The target, a Pseudomonadota protein from the group of adenylate kinase and related kinases: MADQPPLPEAKKRRYLVVGTSGAGKSTFAQALAAKLGARYIELDAFYWGESWQAVPHSQFESAVREASHGPCWVADGNYSAVRELLWSRATDVIWLNYGRATVFSRVFWRTVSRGLLRTRLSHGNRESLRMAFLSRDSILLWAYTTFEKNRHKFSQLREDPHYAHLQWHEFRQPRQARAFLLAVDEQDR

The starting design, a 65-residue minibinder: EEERRRDRLFRAVARRARESGHPFAYPALIILSALLSMPPDFYAFLKDFLDDDEIEEIVEEAYRE

Structure prediction before any mutation:
């Protein structure tokens, strides 16, 4: 048998994982990083300091620059302050684009289980109850339009010649993301 | 101090909700903000709807104010 094979092509890849947190972005990115033996770069961990205060821009950029030097990593997040830095170093973008139905379900369950109805019902105010129902519909509509705005944004980035070197993987269903992870395991055999 | 930063962030979110053109989004954000009360819960809520760069803009706007 030949000597040790060179680093597999999958281990020379630098992935950007984008999408909402409700889409399982962090879980997917950690799993991919583990399968590749790659550094996991959680942008939230660099961006937020104590008390949910954003760190200074130069500190955030420096930390991300240092973390993203290697040949193989997986970064999760989409902060504009480091987009040029990360996107120019990356090889692939994984777009978890299956959150619309999940987000609507999650917002509904959070509203019900968090006691929005309990809080308003305990006051017994008909106007407060009516406002809560109308507000819920507005939040769902806002979420829908925001998802369309984000889809447009990533479509524009996908067509941007500045980032033409990136290979895009768009997953519209969680099973597609799982299949991708399984394919990484098959490549390691 | 943390309460002041949280108030600034809430105002920035409310402004963006108003600018979205959805007539009841602002009252809904007030109600949900009161129910969530914790910054981690509030950011977790926002991240279900907004991308990181949108949250980044909100934070920068709130910091300037």

The site includes the target's W48 and W52, a loop running through N78, Y79 and S80, and a helical stretch from S135 to K153. All structures and binding verdicts here are computed predictions, and none has been tested by experiment. Each mutant is made from, and compared with, the best design so far, which we call the incumbent.

Q: The binder's D53 forms salt bridges with target R83 and K153, while its E56 hydrogen-bonds to S80 and A81. Does D53→L with E56→D improve predicted binding?

A: No, predicted binding declines sharply, and the mutant cannot be placed reliably on the target. Leucine removes a charge and aspartate shortens the reach to the loop, so either change could be responsible.

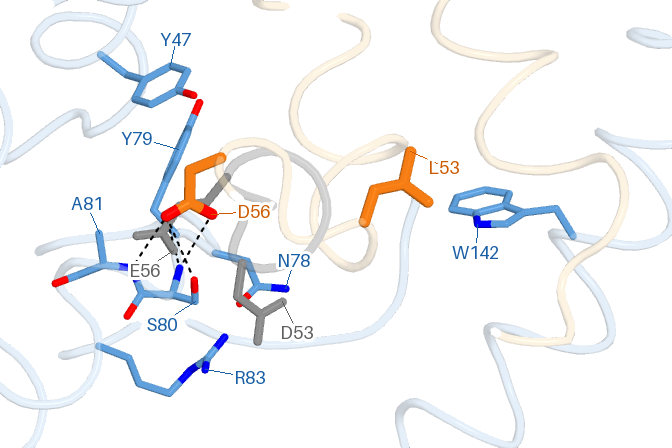
D53→L and E56→D, with old side chains gray, new ones orange, and target residues including N78, S80 and R83 blue. In every panel, a dashed line is a polar contact in that particular model; the text follows the consensus of the predictions, so the two can differ.

Q: The binder's Y43 rests against target W48 and W52. What do you predict Y43→K does to complex formation?

A: It is predicted to leave complex formation about the same, so the incumbent stays. Lysine still lies against both tryptophans, suggesting that its hydrocarbon stem can stand in for the ring.

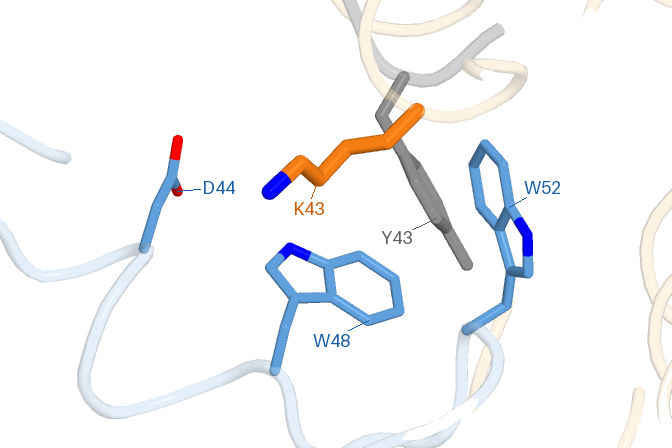
Y43→K beside target D44, W48 and W52.

Q: The binder's R5 touches target Q53, and its A17 touches W142. How do R5→A and A17→S affect modelled affinity?

A: There is no discernible effect on modelled affinity, and neither is kept. A5 only grazes target S51 and W52, and S17 has no lasting partner, so the old contacts appear dispensable.

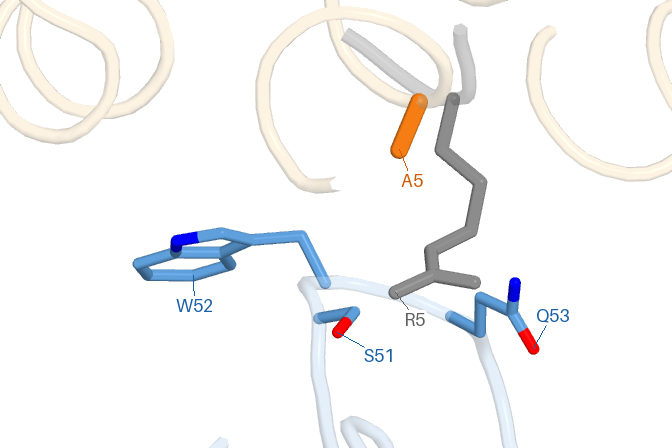
R5→A beside target S51, W52 and Q53.

Q: The binder's Y43 meets target W48 and W52, and its E56 lies against Y47, Y79 and S80. Is predicted binding enhanced by Y43→E with E56→R?

A: No, it is predicted to diminish, and no dependable bound arrangement emerges. Arginine at 56 plausibly cannot replace glutamate as a hydrogen-bond acceptor at the loop, though an acid beside the tryptophans may also cost something.

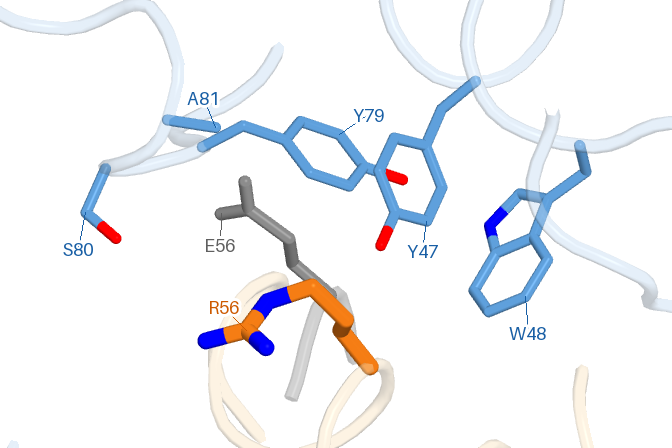
E56→R beside target Y47, Y79, S80 and A81.

Q: The binder's L9 has no consistent target contact, while its Y43 sits against W48 and W52. Does L9→F with Y43→I improve predicted binding?

A: Yes, predicted binding improves, and this mutant becomes the incumbent. I43 keeps both tryptophans, while F9 has no regular partner. Elsewhere, the binder's F49 backbone gains a hydrogen bond to target T146, and its Y63 reaches Q53 and A54. A shift in seating may explain the gain, which cannot be assigned to either change alone.

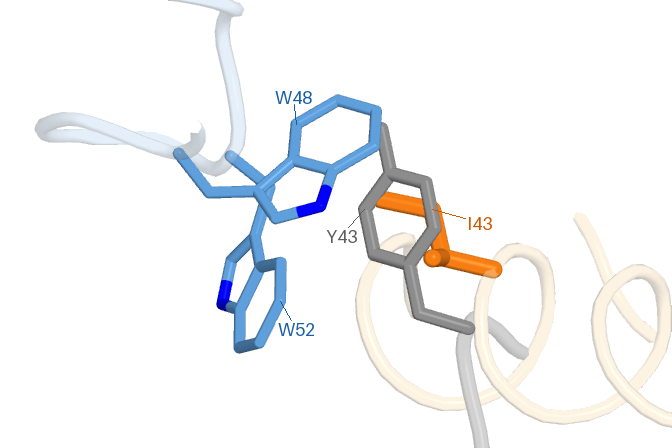
Y43→I beside target W48 and W52.

Q: The binder's P23 has no lasting target contact; its D52 hydrogen-bonds to the target's N78 backbone but lies near the like-charged D44. Can you predict how P23→T with D52→F affects complex formation?

A: Complex formation is predicted to be strongly disfavoured, with no trustworthy placement of the binder. Losing the hydrogen bond and crowding a polar site may outweigh any relief of repulsion, though removing the proline could also matter.

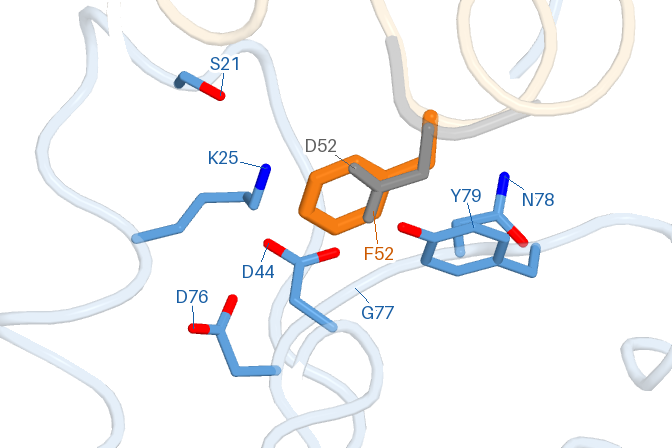
D52→F beside target K25, D44, N78 and Y79.

Q: The binder's F24 brushes target S138, and its Y63 hydrogen-bonds to Q53 and A54. What is the effect of F24→P with Y63→E on computed affinity?

A: Computed affinity hardly moves, and the incumbent stands. P24 settles against target S138, whereas E63 scarcely reaches Q53 and A54. Gain and loss may cancel, or both may be small.

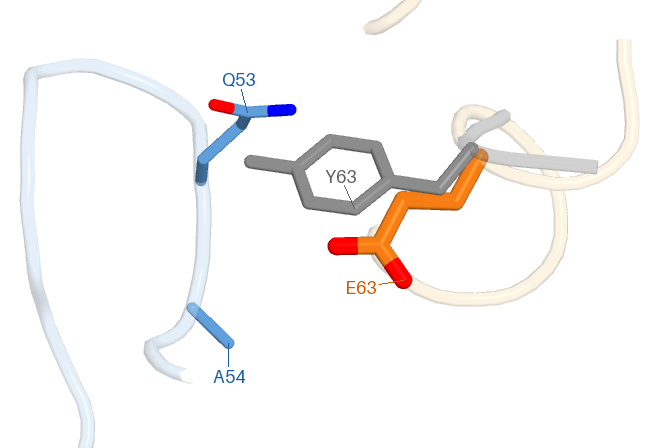
Y63→E beside target Q53 and A54.

Q: In the incumbent, L32 makes no persistent contact with the target. Is predicted binding enhanced by L32→E?

A: Yes, it is predicted to be enhanced, and E32 is carried forward. The glutamate forms a salt bridge with target R118. This change comes alone, so it earns the credit, probably because an idle hydrophobic side chain becomes a partner for a nearby positive charge.

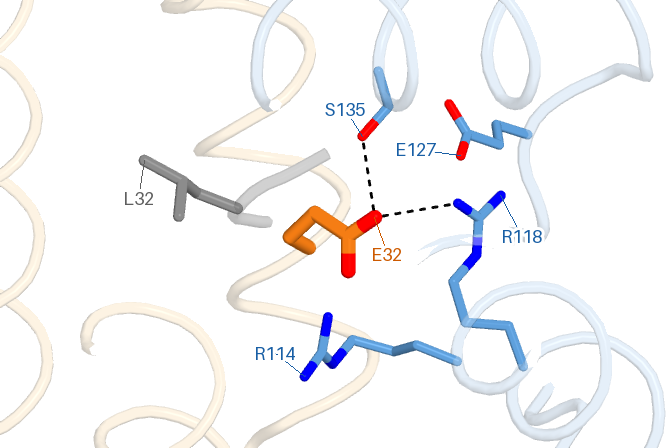
L32→E beside target R114, R118, E127 and S135.

Q: The binder's R5 leans on target Q53, and its L35 on R118. Does R5→N with L35→Y improve predicted binding over the incumbent?

A: Yes, predicted binding improves, and both changes are kept. N5 hydrogen-bonds to the backbone and side chain of target S51, while Y35 stays against R118. A short amide may suit that loop, and an aromatic face may suit arginine, but their contributions are not separated.

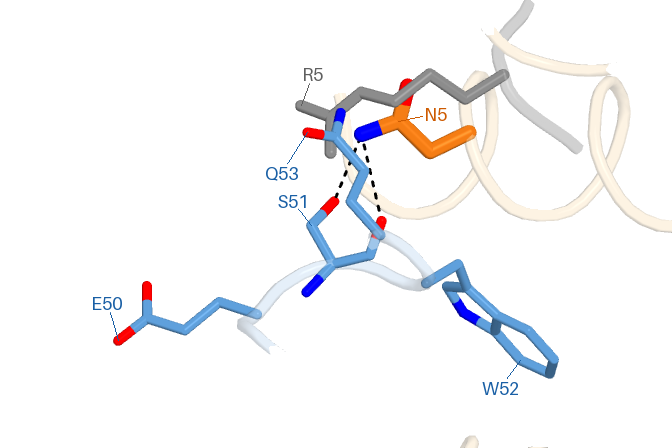
R5→N beside target S51, W52 and Q53.

Q: The binder's Y26 lacks a regular target partner, and its P39 touches W52. What outcome do you predict for complex formation with Y26→I and P39→A?

A: Complex formation is predicted to be favoured, making this the incumbent. I26 only skims target S135, and A39 still touches W52. The binder's A25 gains a backbone hydrogen bond to S135 and contact with S138, so the pair may act indirectly by letting the second helix sit closer.

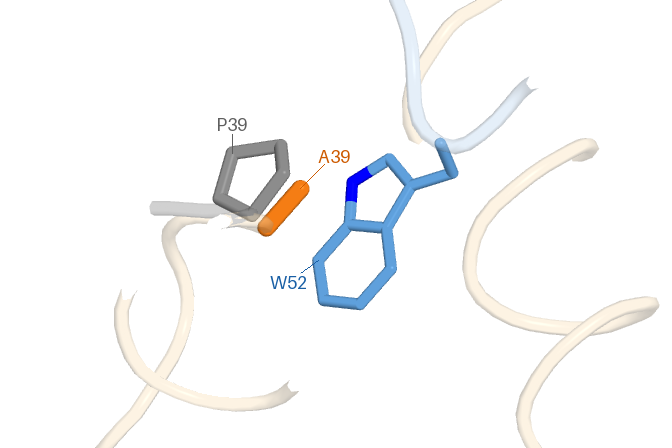
P39→A beside target W52.

Q: The binder's H22 lies on target L141 and W142 and hydrogen-bonds to T145, while its F24 backbone bonds to S135. How would you judge the effect of H22→V with F24→L on modelled affinity?

A: Modelled affinity decreases. V22 preserves the packing but cannot bond to T145, L24 merely brushes S138, and the binder's A25 loses contact with I139 and W142. Lost polar bonding and a looser second helix are likely causes.

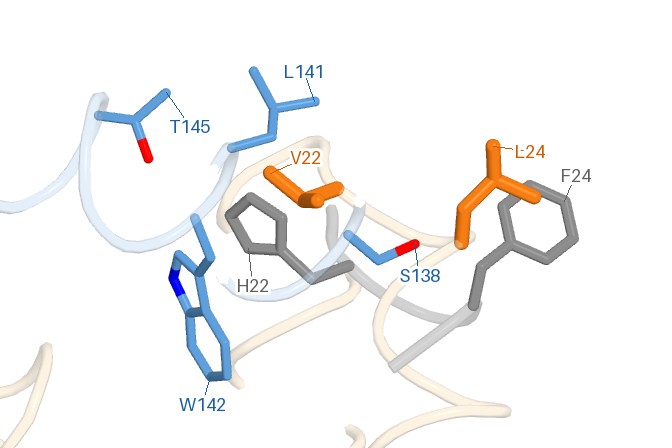
H22→V and F24→L beside target S138, L141, W142 and T145.

Q: The binder's A25 nestles against target S138, I139 and W142, and its F49 against I139, W142 and A143. Is predicted binding enhanced by A25→Y with F49→A?

A: No, predicted binding is greatly diminished. Y25 holds no stable contact, and A49 loses target I139 while keeping W142 and A143. Tyrosine is probably too large for one spot and alanine too small for the other, though either could dominate.

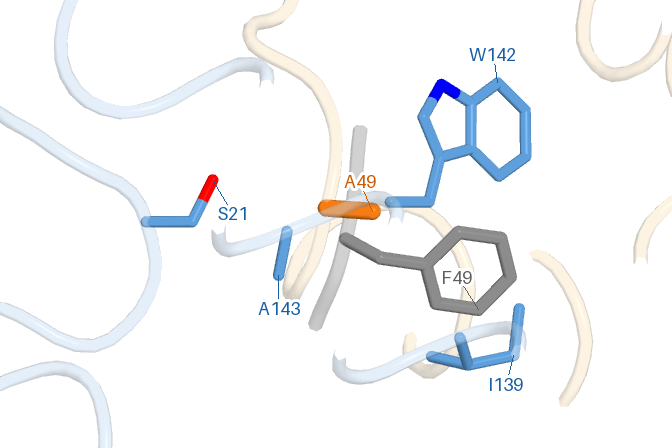
F49→A beside target I139, W142 and A143.

Q: The binder's A28 fits against target S135, R136 and I139, whereas its A34 has no consistent partner. Does A28→E with A34→G improve predicted binding?

A: No, predicted binding declines. Neither new residue engages the target steadily, and the binder's F24 and A25 lose their backbone bonds to S135. Glutamate may not fit this close approach, and glycine may also weaken the helix.

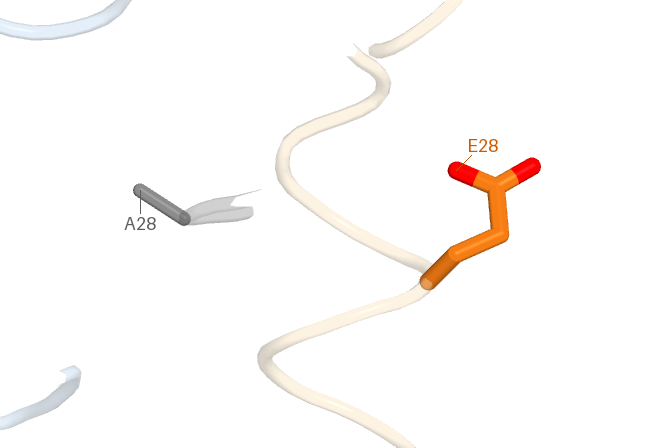
A28→E, with the old binder overlaid on the new pose and no target residue near enough to draw.

Q: The binder's D53 pairs with target R83 and K153 and hydrogen-bonds to N78. What do you predict for complex formation after D53→E?

A: It is predicted to be essentially unaffected, so D53 stays. Glutamate retains the salt bridges and the backbone bond to target N78, and also touches S80. Charge seems to matter more than length here.

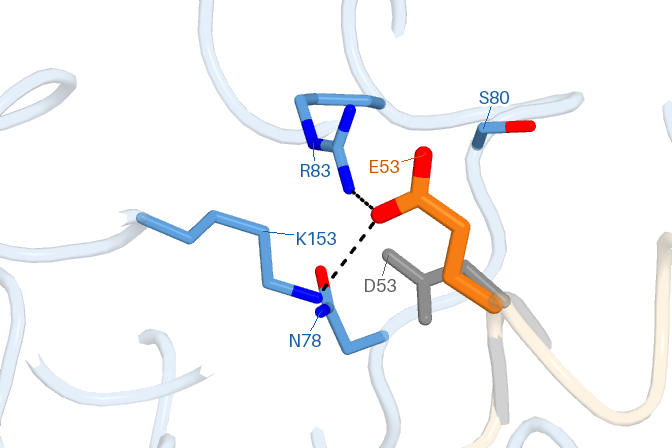
D53→E beside target N78, S80, R83 and K153.

Q: The binder's H22 hydrogen-bonds to target T145, while its D51 bonds to N78 and N150 and pairs with K153. How do H22→I and D51→T affect expected affinity?

A: Expected affinity falls steeply. I22 lies against target S138, L141 and W142 without the T145 bond, and T51 makes only glancing contact with T146, N150 and K153. Losing the aspartate's polar network probably adds to the cost of replacing histidine, though neither change is tested alone.

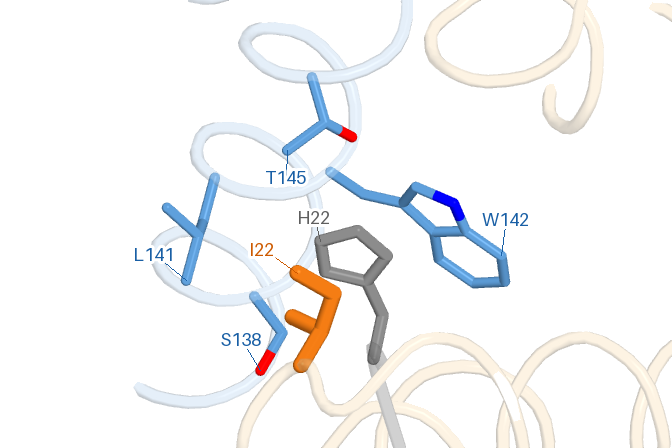
H22→I beside target S138, L141, W142 and T145.

The best design overall carries R5→N, L9→F, Y26→I, L32→E, L35→Y, P39→A and Y43→I. It is predicted to bind far better than the start, with a confidently modelled interface.

Its sequence: EEERNRDRFFRAVARRARESGHPFAIPALIIESAYLSMAPDFIAFLKDFLDDDEIEEIVEEAYRE

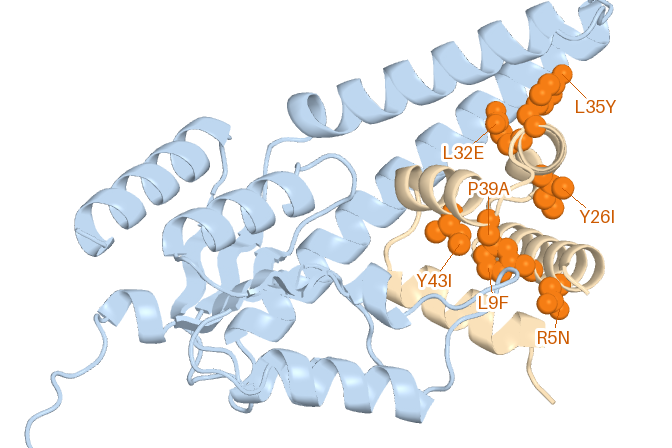
The whole final complex, with the target pale blue, the binder pale orange and side chains that differ from the start as orange spheres.

What, then, does this target want? The predictions favour acidic binder residues facing its polar loop and basic patches: D51 and D53 at N78 and K153, D52 at the N78 backbone, E56 at S80 and A81, and E32 at R118 and R136. Position 53 accepts either acid, and E32 is the only gain traced to a single change.

Along the target's S135 to T146 stretch, they favour small side chains at binder positions 25 and 28, a large hydrophobic one at 49, and a histidine at 22 that can both pack and hydrogen-bond. Around target W48 and W52, the binder's F9, A39 and I43 supply nonpolar contact, and position 43 needs no ring. The favoured design also sets N5 against target S51 and Y35 against R118.

The predictions argue against removing the acids at 51 to 53, shortening or charge-reversing E56, enlarging A25 or A28, shrinking F49, or making H22 purely hydrophobic. Each of these warnings comes from paired changes, so the blame on any one position remains an inference.